Binder mutations against a DUF1311 domain-containing protein

The target was a DUF1311 domain-containing protein from Burkholderiales.

Target sequence: MNTFRTLRRFGTLALLLAAFTSHAQTLSCPRPEQLRQVNACPTEEQMRAHFNGFCSENSNAYQGKTGPCTDYQEFRRLKNTALWESADGAFDGYLSCETPASPKSGMTGLRVEKKGPITAVVCQYGPEAQLTHRTRKACTVAPACASDPAQCRAVCE

Starting minibinder: RKVRARVESEKGAYYDFIIFDDEDQDVYEAYPDYDEEDYPYELPPIFIKKDGEYKPVGYNILEVIVR

Predicted complex (target, then binder):
Amino acid sequence: MNTFRTLRRFGTLALLLAAFTSHAQTLSCPRPEQLRQVNACPTEEQMRAHFNGFCSENSNAYQGKTGPCTDYQEFRRLKNTALWESADGAFDGYLSCETPASPKSGMTGLRVEKKGPITAVVCQYGPEAQLTHRTRKACTVAPACASDPAQCRAVCE
Amino acid sequence: RKVRARVESEKGAYYDFIIFDDEDQDVYEAYPDYDEEDYPYELPPIFIKKDGEYKPVGYNILEVIVR
């Protein structure tokens, strides 16, 4: 307990150690008003070309019996997206051009996922929108997040 | 810095990739910038940085965003 608290006050003893450790990063999910659209939504022509190309690839066509290759309107609902990012650049994601582009409510969940060497810190904004921080660092979700969304944060080292 | 690229396959499929350019390297591994269901079963493309430009192997560039 006291050793841990002393390390939490590490400004006195850990200054040199902090210089030799990885830079820990604490992440909080951005508020909706901190988000901005970075590129334009695809045109109808671009979406049709993308649908034809995507669903002509065997791996996508086979896997898409109930997904984006069901028909063009299903493809649009899932793939007609534009890039959004937080003002500080820490979080970004592709949000739907079919529904309101910016999430209207605050964050509803925070989770950490791994895909190979990449860790994704995912911020959920209702059922329709997610924004992600991708990093090679290892990340954990603060335990308080399970009981209090206002305390949701991830620590990445 | 982060480099996001929308690329086009030979068949016209768009894919979104991200590169972490934190070192001055000539070759970068790319990572999918989309959910797993849309990820091609092939390995993510290698990007070659030359003359300040990023070029994927096996794809055409549609858009690059450097942040």
């Amino acid at each position: 307990m006291n050793t841990f608290r002393t390390l939490r006050r590490f400004g006195t003893l850990a200054l040199l150690l902090a210089a030799f450790t990885s830079h820990a990063q604490t992440l909080s999910c951005p508020r909706p008003e901190q988000l901005r659209q970075v590129n334009a939504c695809p045109t109808e022509e671009q979406m049709r070309a993308h649908f034809n190309g995507f669903c002509s690839e065997n791996s996508n066509a086979y896997q898409g019996k109930t997904g984006p290759c069901t028909d063009y309107q299903e493809f649009r609902r899932l793939k007609n997206t534009a890039l959004w990012e937080s003002a500080d650049g820490a979080f970004d994601g592709y949000l739907s051009c079919e529904t309101p582009a910016s999430p209207k409510s605050g964050m509803t969940g925070l989770r950490v996922e791994k895909k190979g060497p990449i860790t994704a810190v995912v911020c959920q904004y209702g059922p329709e929108a997610q924004l992600t921080h991708r990093t090679r660092k290892a990340c954990t979700v603060a335990p308080a997040c399970a009981s209090d969304p206002a305390q949701c944060r991830a620590v990445c080292e | 810095r982060k480099v996001r690229a929308r690329v086009e396959s030979e068949k016209g499929a768009y894919y979104d990739f991200i590169i972490f350019d934190d070192e001055d390297q000539d070759v970068y591994e790319a990572y999918p910038d989309y959910d797993e269901e849309d990820y091609p079963y092939e390995l993510p493309p290698i990007f070659i940085k030359k003359d300040g430009e990023y070029k994927p192997v096996g794809y055409n560039i549609l858009e690059v965003i450097v942040r």

All structures and binding outcomes here were computed, and none was measured.

The first candidate carried R4E, E36Q and R67Q. In the starting binder, R4 lay against target L83 and formed a salt bridge with D92, E36 grazed target K115, and R67 paired with target E85. Binding was predicted to be greatly impaired. No reliable pose emerged, and the starting design remained the parent sequence. Placing an acid near D92 may have caused repulsion, although no mutation was tested separately.

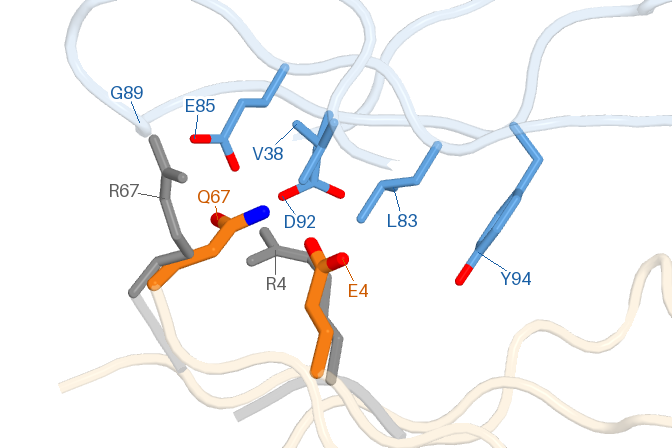
R4E and R67Q are overlaid on the parent pose near target L83, E85 and D92, with old side chains gray, new ones orange and target residues blue. Here and below, any dashes link polar atoms that lie close in one sampled model; the discussion ignores those that don't recur across predictions.

K2D, F20L and E63S altered a salt bridge to target D92, packing against target R134 and a hydrogen bond to target N39, respectively. The modelled interface deteriorated. The binder could not be placed with confidence, so repulsion between its D2 and target D92 was only one possible cause.

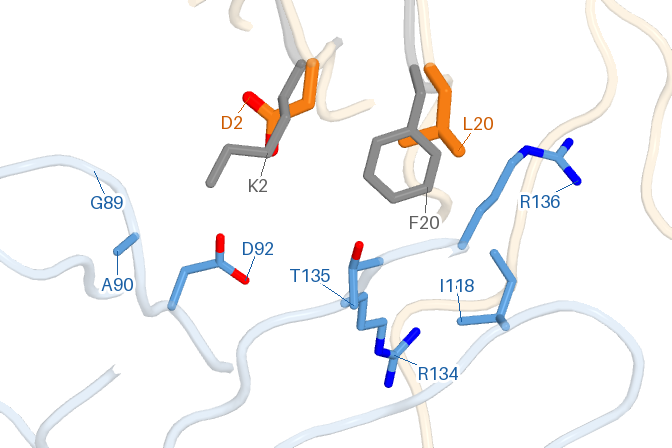
F20L and K2D are overlaid on the parent pose near target D92, I118 and R134.

K11H, D16I and Y31D came next. Binder K11 had touched target S56 and E57, D16 had rested on target Y94, and loop residue Y31 had covered target P117 and I118. The combination was predicted to impair binding severely. Its pose was uncertain, though aspartate would be expected to suit the nonpolar P117 and I118 poorly.

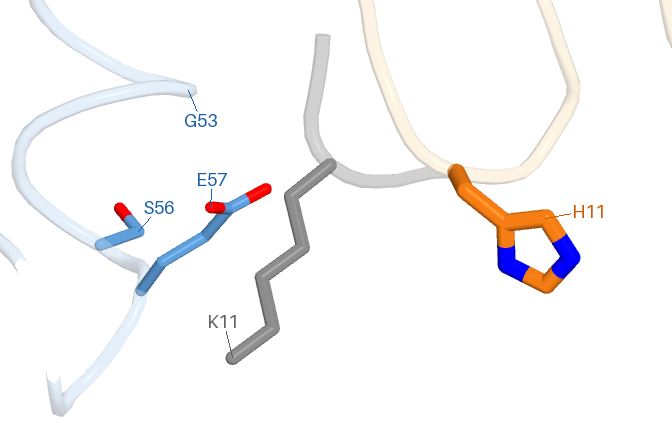
K11H is overlaid on the parent pose beside target G53, S56 and E57.

Another candidate combined G12I, Y14W and P32L. Binder G12 had brushed target A49, H50 and G53, Y14 had leaned on target H50 with a backbone hydrogen bond, and P32 had skimmed target R134. The modelled interface deteriorated sharply. No dependable pose resulted; a branched side chain replacing glycine may have crowded the target helix.

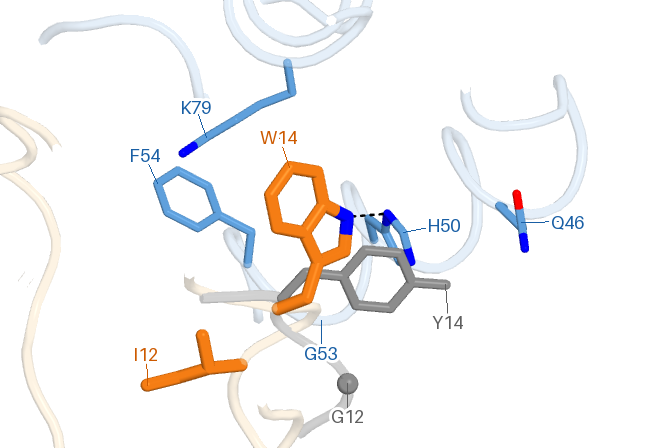
Y14W and G12I are shown near target Q46, H50 and G53.

P44I changed a binder loop residue with no consistent target contact. Predicted binding was essentially unchanged, and the mutation was not kept. Isoleucine also stayed clear of the target, which probably explained the indifference.

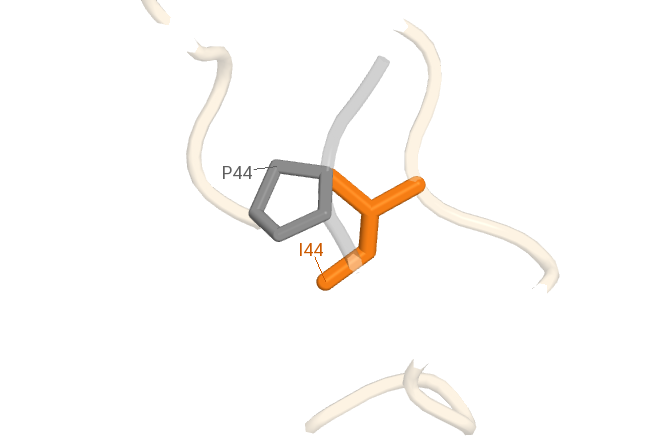
P44I is shown with no target residue close enough to draw.

R4F replaced the first-strand arginine that touched target L83 and paired with D92. It was predicted to improve binding greatly and gave the new parent sequence. The phenyl ring packed against both residues, while binder R6 gained contact with target Y94. Nonpolar packing on this target sheet apparently mattered more than the salt bridge.

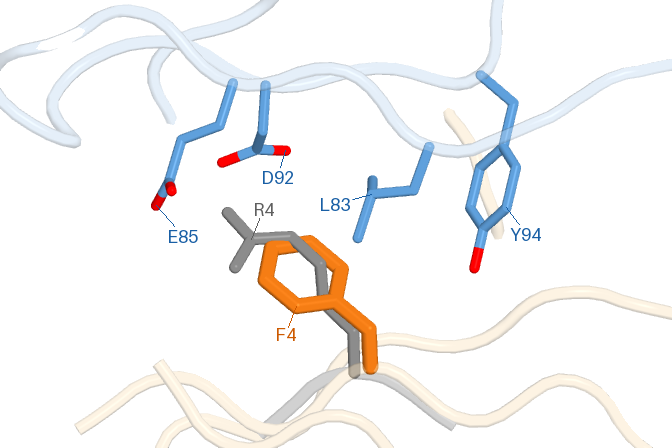
R4F is shown beside target L83, E85, D92 and Y94.

Y14W was then tested alone, on the second strand, where tyrosine touched target Q46 and H50. The modelled interface held about level, and the parent sequence stood. Tryptophan kept the backbone hydrogen bond to H50 and reached target P42, so the site seemed to accept a larger ring without rewarding it.

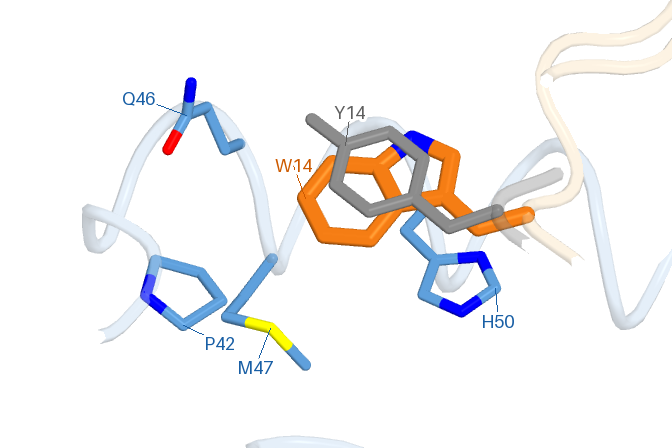
Y14W is shown among target P42, Q46, M47 and H50.

R6I, F20M and E63S were made together. Binder R6 had hydrogen-bonded to the side chain and backbone of target T81 and lain against Y94, F20 had touched target R134, and E63 had bonded to target N39. Predicted binding fell steeply. No trustworthy pose was found. Isoleucine could not supply arginine's hydrogen bonds, but the other mutations may have contributed.

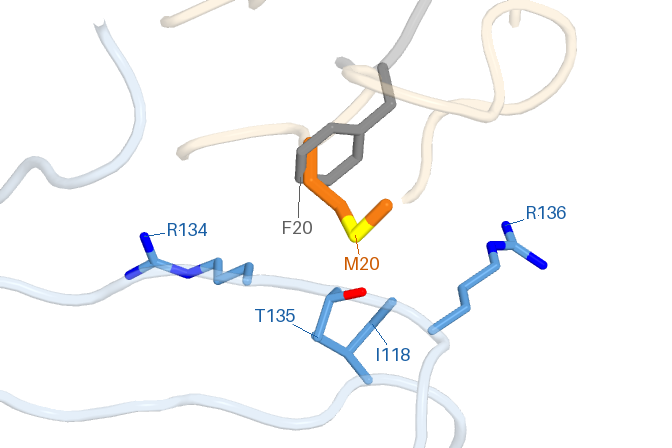
F20M is shown near target I118, R134 and R136.

I18Q replaced a second-strand isoleucine resting against target R134. The modelled interface deteriorated markedly. Glutamine added a hydrogen bond to R134, but the binder shifted, losing the bonds from its R6 to the target T81 backbone and from its S9 to target E57. In this background, the local gain apparently could not offset those losses.

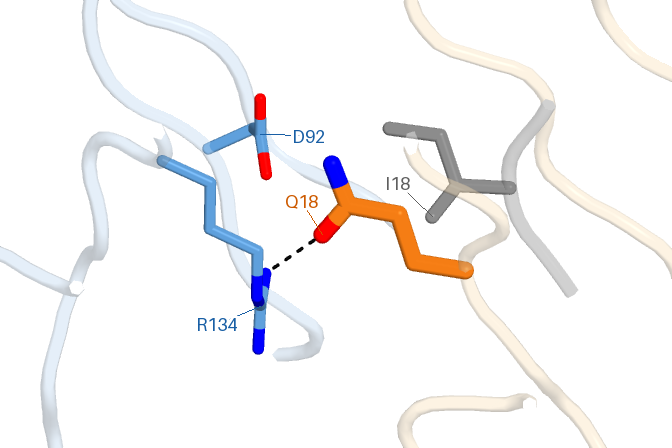
I18Q is shown with target D92 and R134.

D35N removed a charge from a binder loop position lacking any stable target contact. The mutation was predicted to impair binding. Asparagine made no lasting contact either, and although binder R6 came off target Y94, the contacts offered no clear explanation.

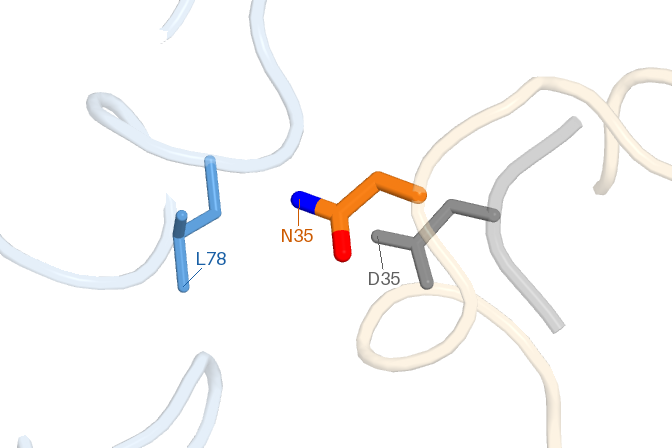
D35N is shown near target L78.

Y14W was next joined by I18E and Y34K. Binder Y14 had touched target Q46 and H50, I18 had touched target R134, and loop residue Y34 had hydrogen-bonded to target E113 while packing against K115, A120 and V122. A large deterioration of the modelled interface followed. Binder E18 paired with target R134, but K34 held no steady contact, and the shifted pose pulled F4 off target L83 and D92. Lost aromatic packing plausibly outweighed the new salt bridge.

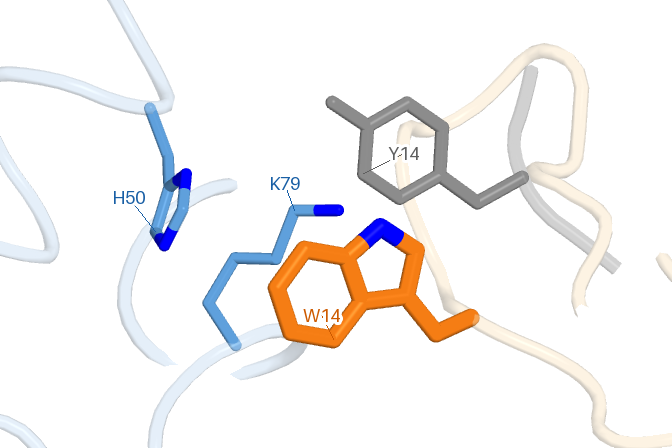
Y14W is shown near target H50 and K79, with the old binder overlaid on the new pose.

F4W enlarged the binder ring lying on target L83 and D92. Binding was predicted to weaken. Tryptophan retained both contacts and added a hydrogen bond to D92, so the contacts did not explain the result; the bulkier ring may simply have fitted less well.

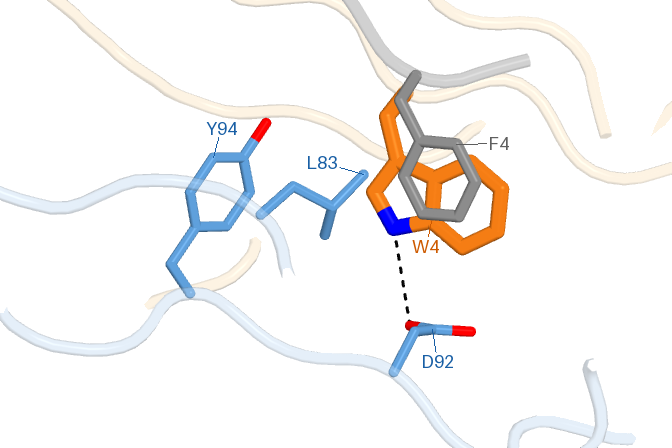
F4W is shown beside target L83, D92 and Y94.

Y15P replaced a second-strand tyrosine that packed on target F54 and hydrogen-bonded to E57 and N58. It was predicted to impair binding heavily. The pose moved, proline met target Y94 instead, and binder S9 and K11 lost target E57. Proline lacks both the ring hydroxyl and a backbone NH, so it probably disturbed the strand as well as the contacts.

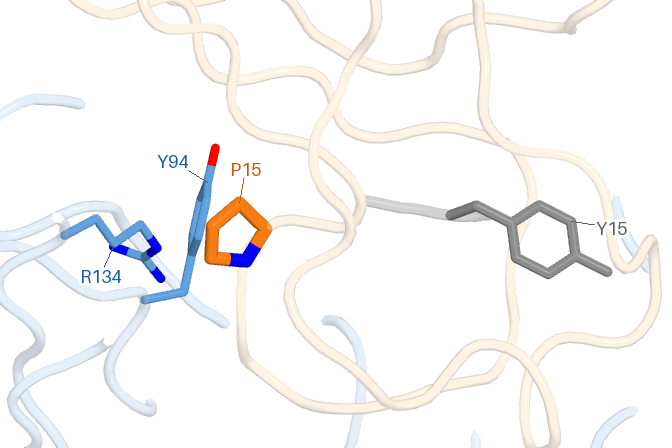
Y15P is shown near target Y94 and R134, with the old binder overlaid on the new pose.

Y14W, I18Q and D33F were then combined. Binder Y14 had touched target Q46 and H50, I18 had rested on target R134, and loop residue D33 had touched target Y94 and paired with R134. The modelled interface improved, and this candidate became the parent sequence. W14 reached target P42, Q18 hydrogen-bonded to R134, and F33 packed on Y94 without the salt bridge. Since Y14W alone had been neutral and I18Q alone harmful, the mutations may have cooperated, with glutamine taking over as R134's polar partner. D33F was not isolated, so its share remained unknown.

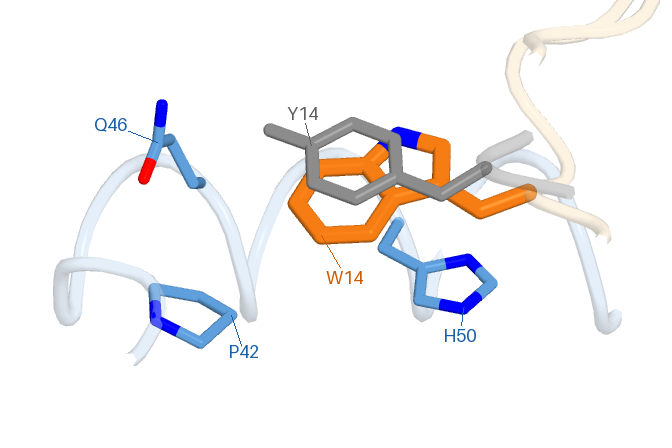
Y14W is shown against target P42, Q46 and H50.

R6W replaced the first-strand arginine that bonded to target T81 and lay on Y94. Predicted binding was greatly impaired. Tryptophan packed on and hydrogen-bonded to Y94 but lost T81, suggesting that arginine's long reach and polar tip mattered more than an extra ring.

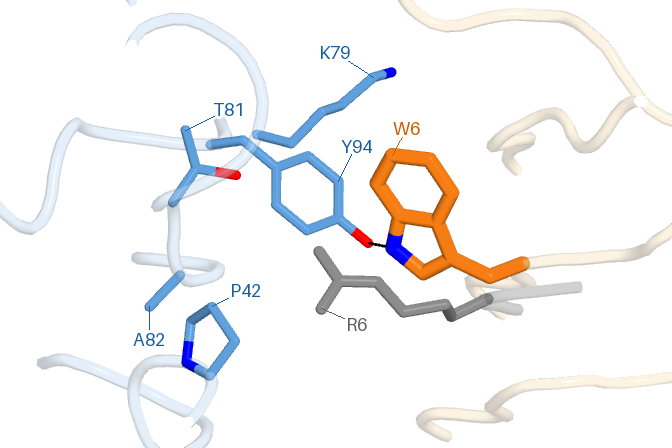
R6W is shown near target K79, T81 and Y94.

D22A, F33E and E42H changed three binder loop residues. D22 had formed a salt bridge with target R136, F33 had packed on target Y94, and E42 had made no persistent contact. The modelled interface deteriorated substantially. A22 lost R136, H42 stayed uninvolved, and E33 paired with target R134 but sat close to the like-charged D92. The lost bridge and the repulsion could both have contributed.

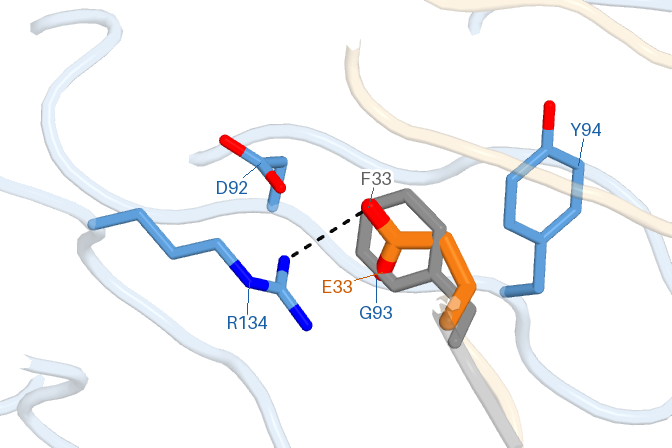
F33E is shown among target D92, Y94 and R134.

F20K replaced the second-strand ring packed against target I118 and R134. This was predicted to impair binding. Lysine only grazed those residues and R136, probably because it offered little flat surface and brought positive charge toward the arginines.

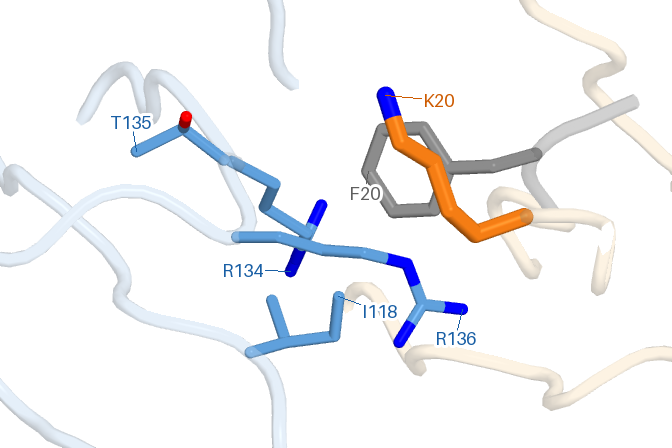
F20K is shown near target I118, R134 and R136.

S9N, P44I and K55Y were tested together. Binder S9 had hydrogen-bonded to target E57, while P44 and K55 had no regular target contact. The modelled interface deteriorated. N9 scarcely reached E57, I44 and Y55 stayed off the target, and the pose shifted, breaking binder Y15's bond to E57 too. Disruption around E57 was a plausible cause, though S9N was not isolated.

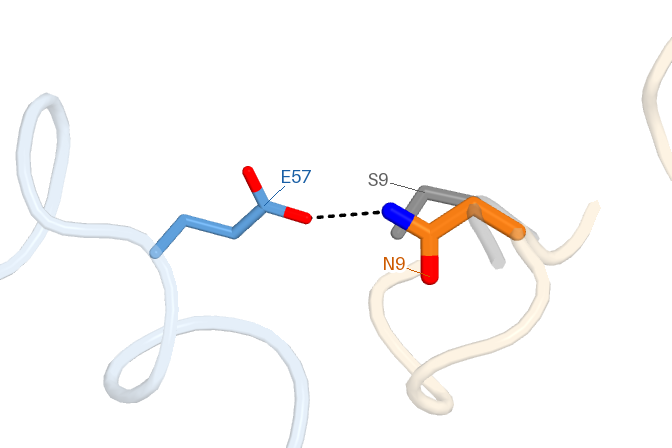
S9N is shown beside target E57.

The best design carried R4F, Y14W, I18Q and D33F. Its modelled interface was confident, and it was predicted to bind far better than the starting design.

Final minibinder: RKVFARVESEKGAWYDFQIFDDEDQDVYEAYPFYDEEDYPYELPPIFIKKDGEYKPVGYNILEVIVR

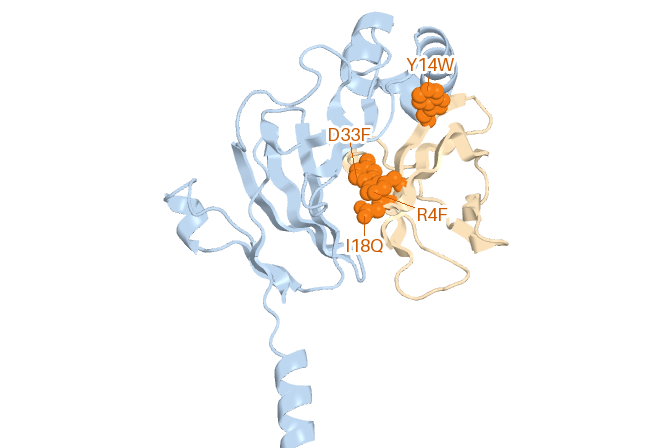
The whole final complex is shown with the target pale blue, the binder pale orange and the side chains that differ from the start as orange spheres.

The predictions favored aromatic packing supported by well-placed polar contacts. The clearest preference was for phenylalanine at binder position 4, against target L83 and D92, over arginine or tryptophan. Single mutations also supported R6 for reaching target T81, Y15 for target F54 and E57, and F20 for target I118 and R134. Position 14 accepted tyrosine or tryptophan beside target H50. Glutamine at 18, facing target R134, was favored only in the company of W14 and F33, the latter on target Y94.

Less directly tested were the binder's polar links to the target: K2 to E85 and D92, S9 to E57, D22 to R136, E36 to K115, E63 to N39 and R67 to E85. The predictions argued against proline at binder position 15, lysine at 20 and tryptophan at 6, and more tentatively against new acids near target D92. An added hydrogen bond or salt bridge did not improve predicted binding when the rest of the binder shifted out of place.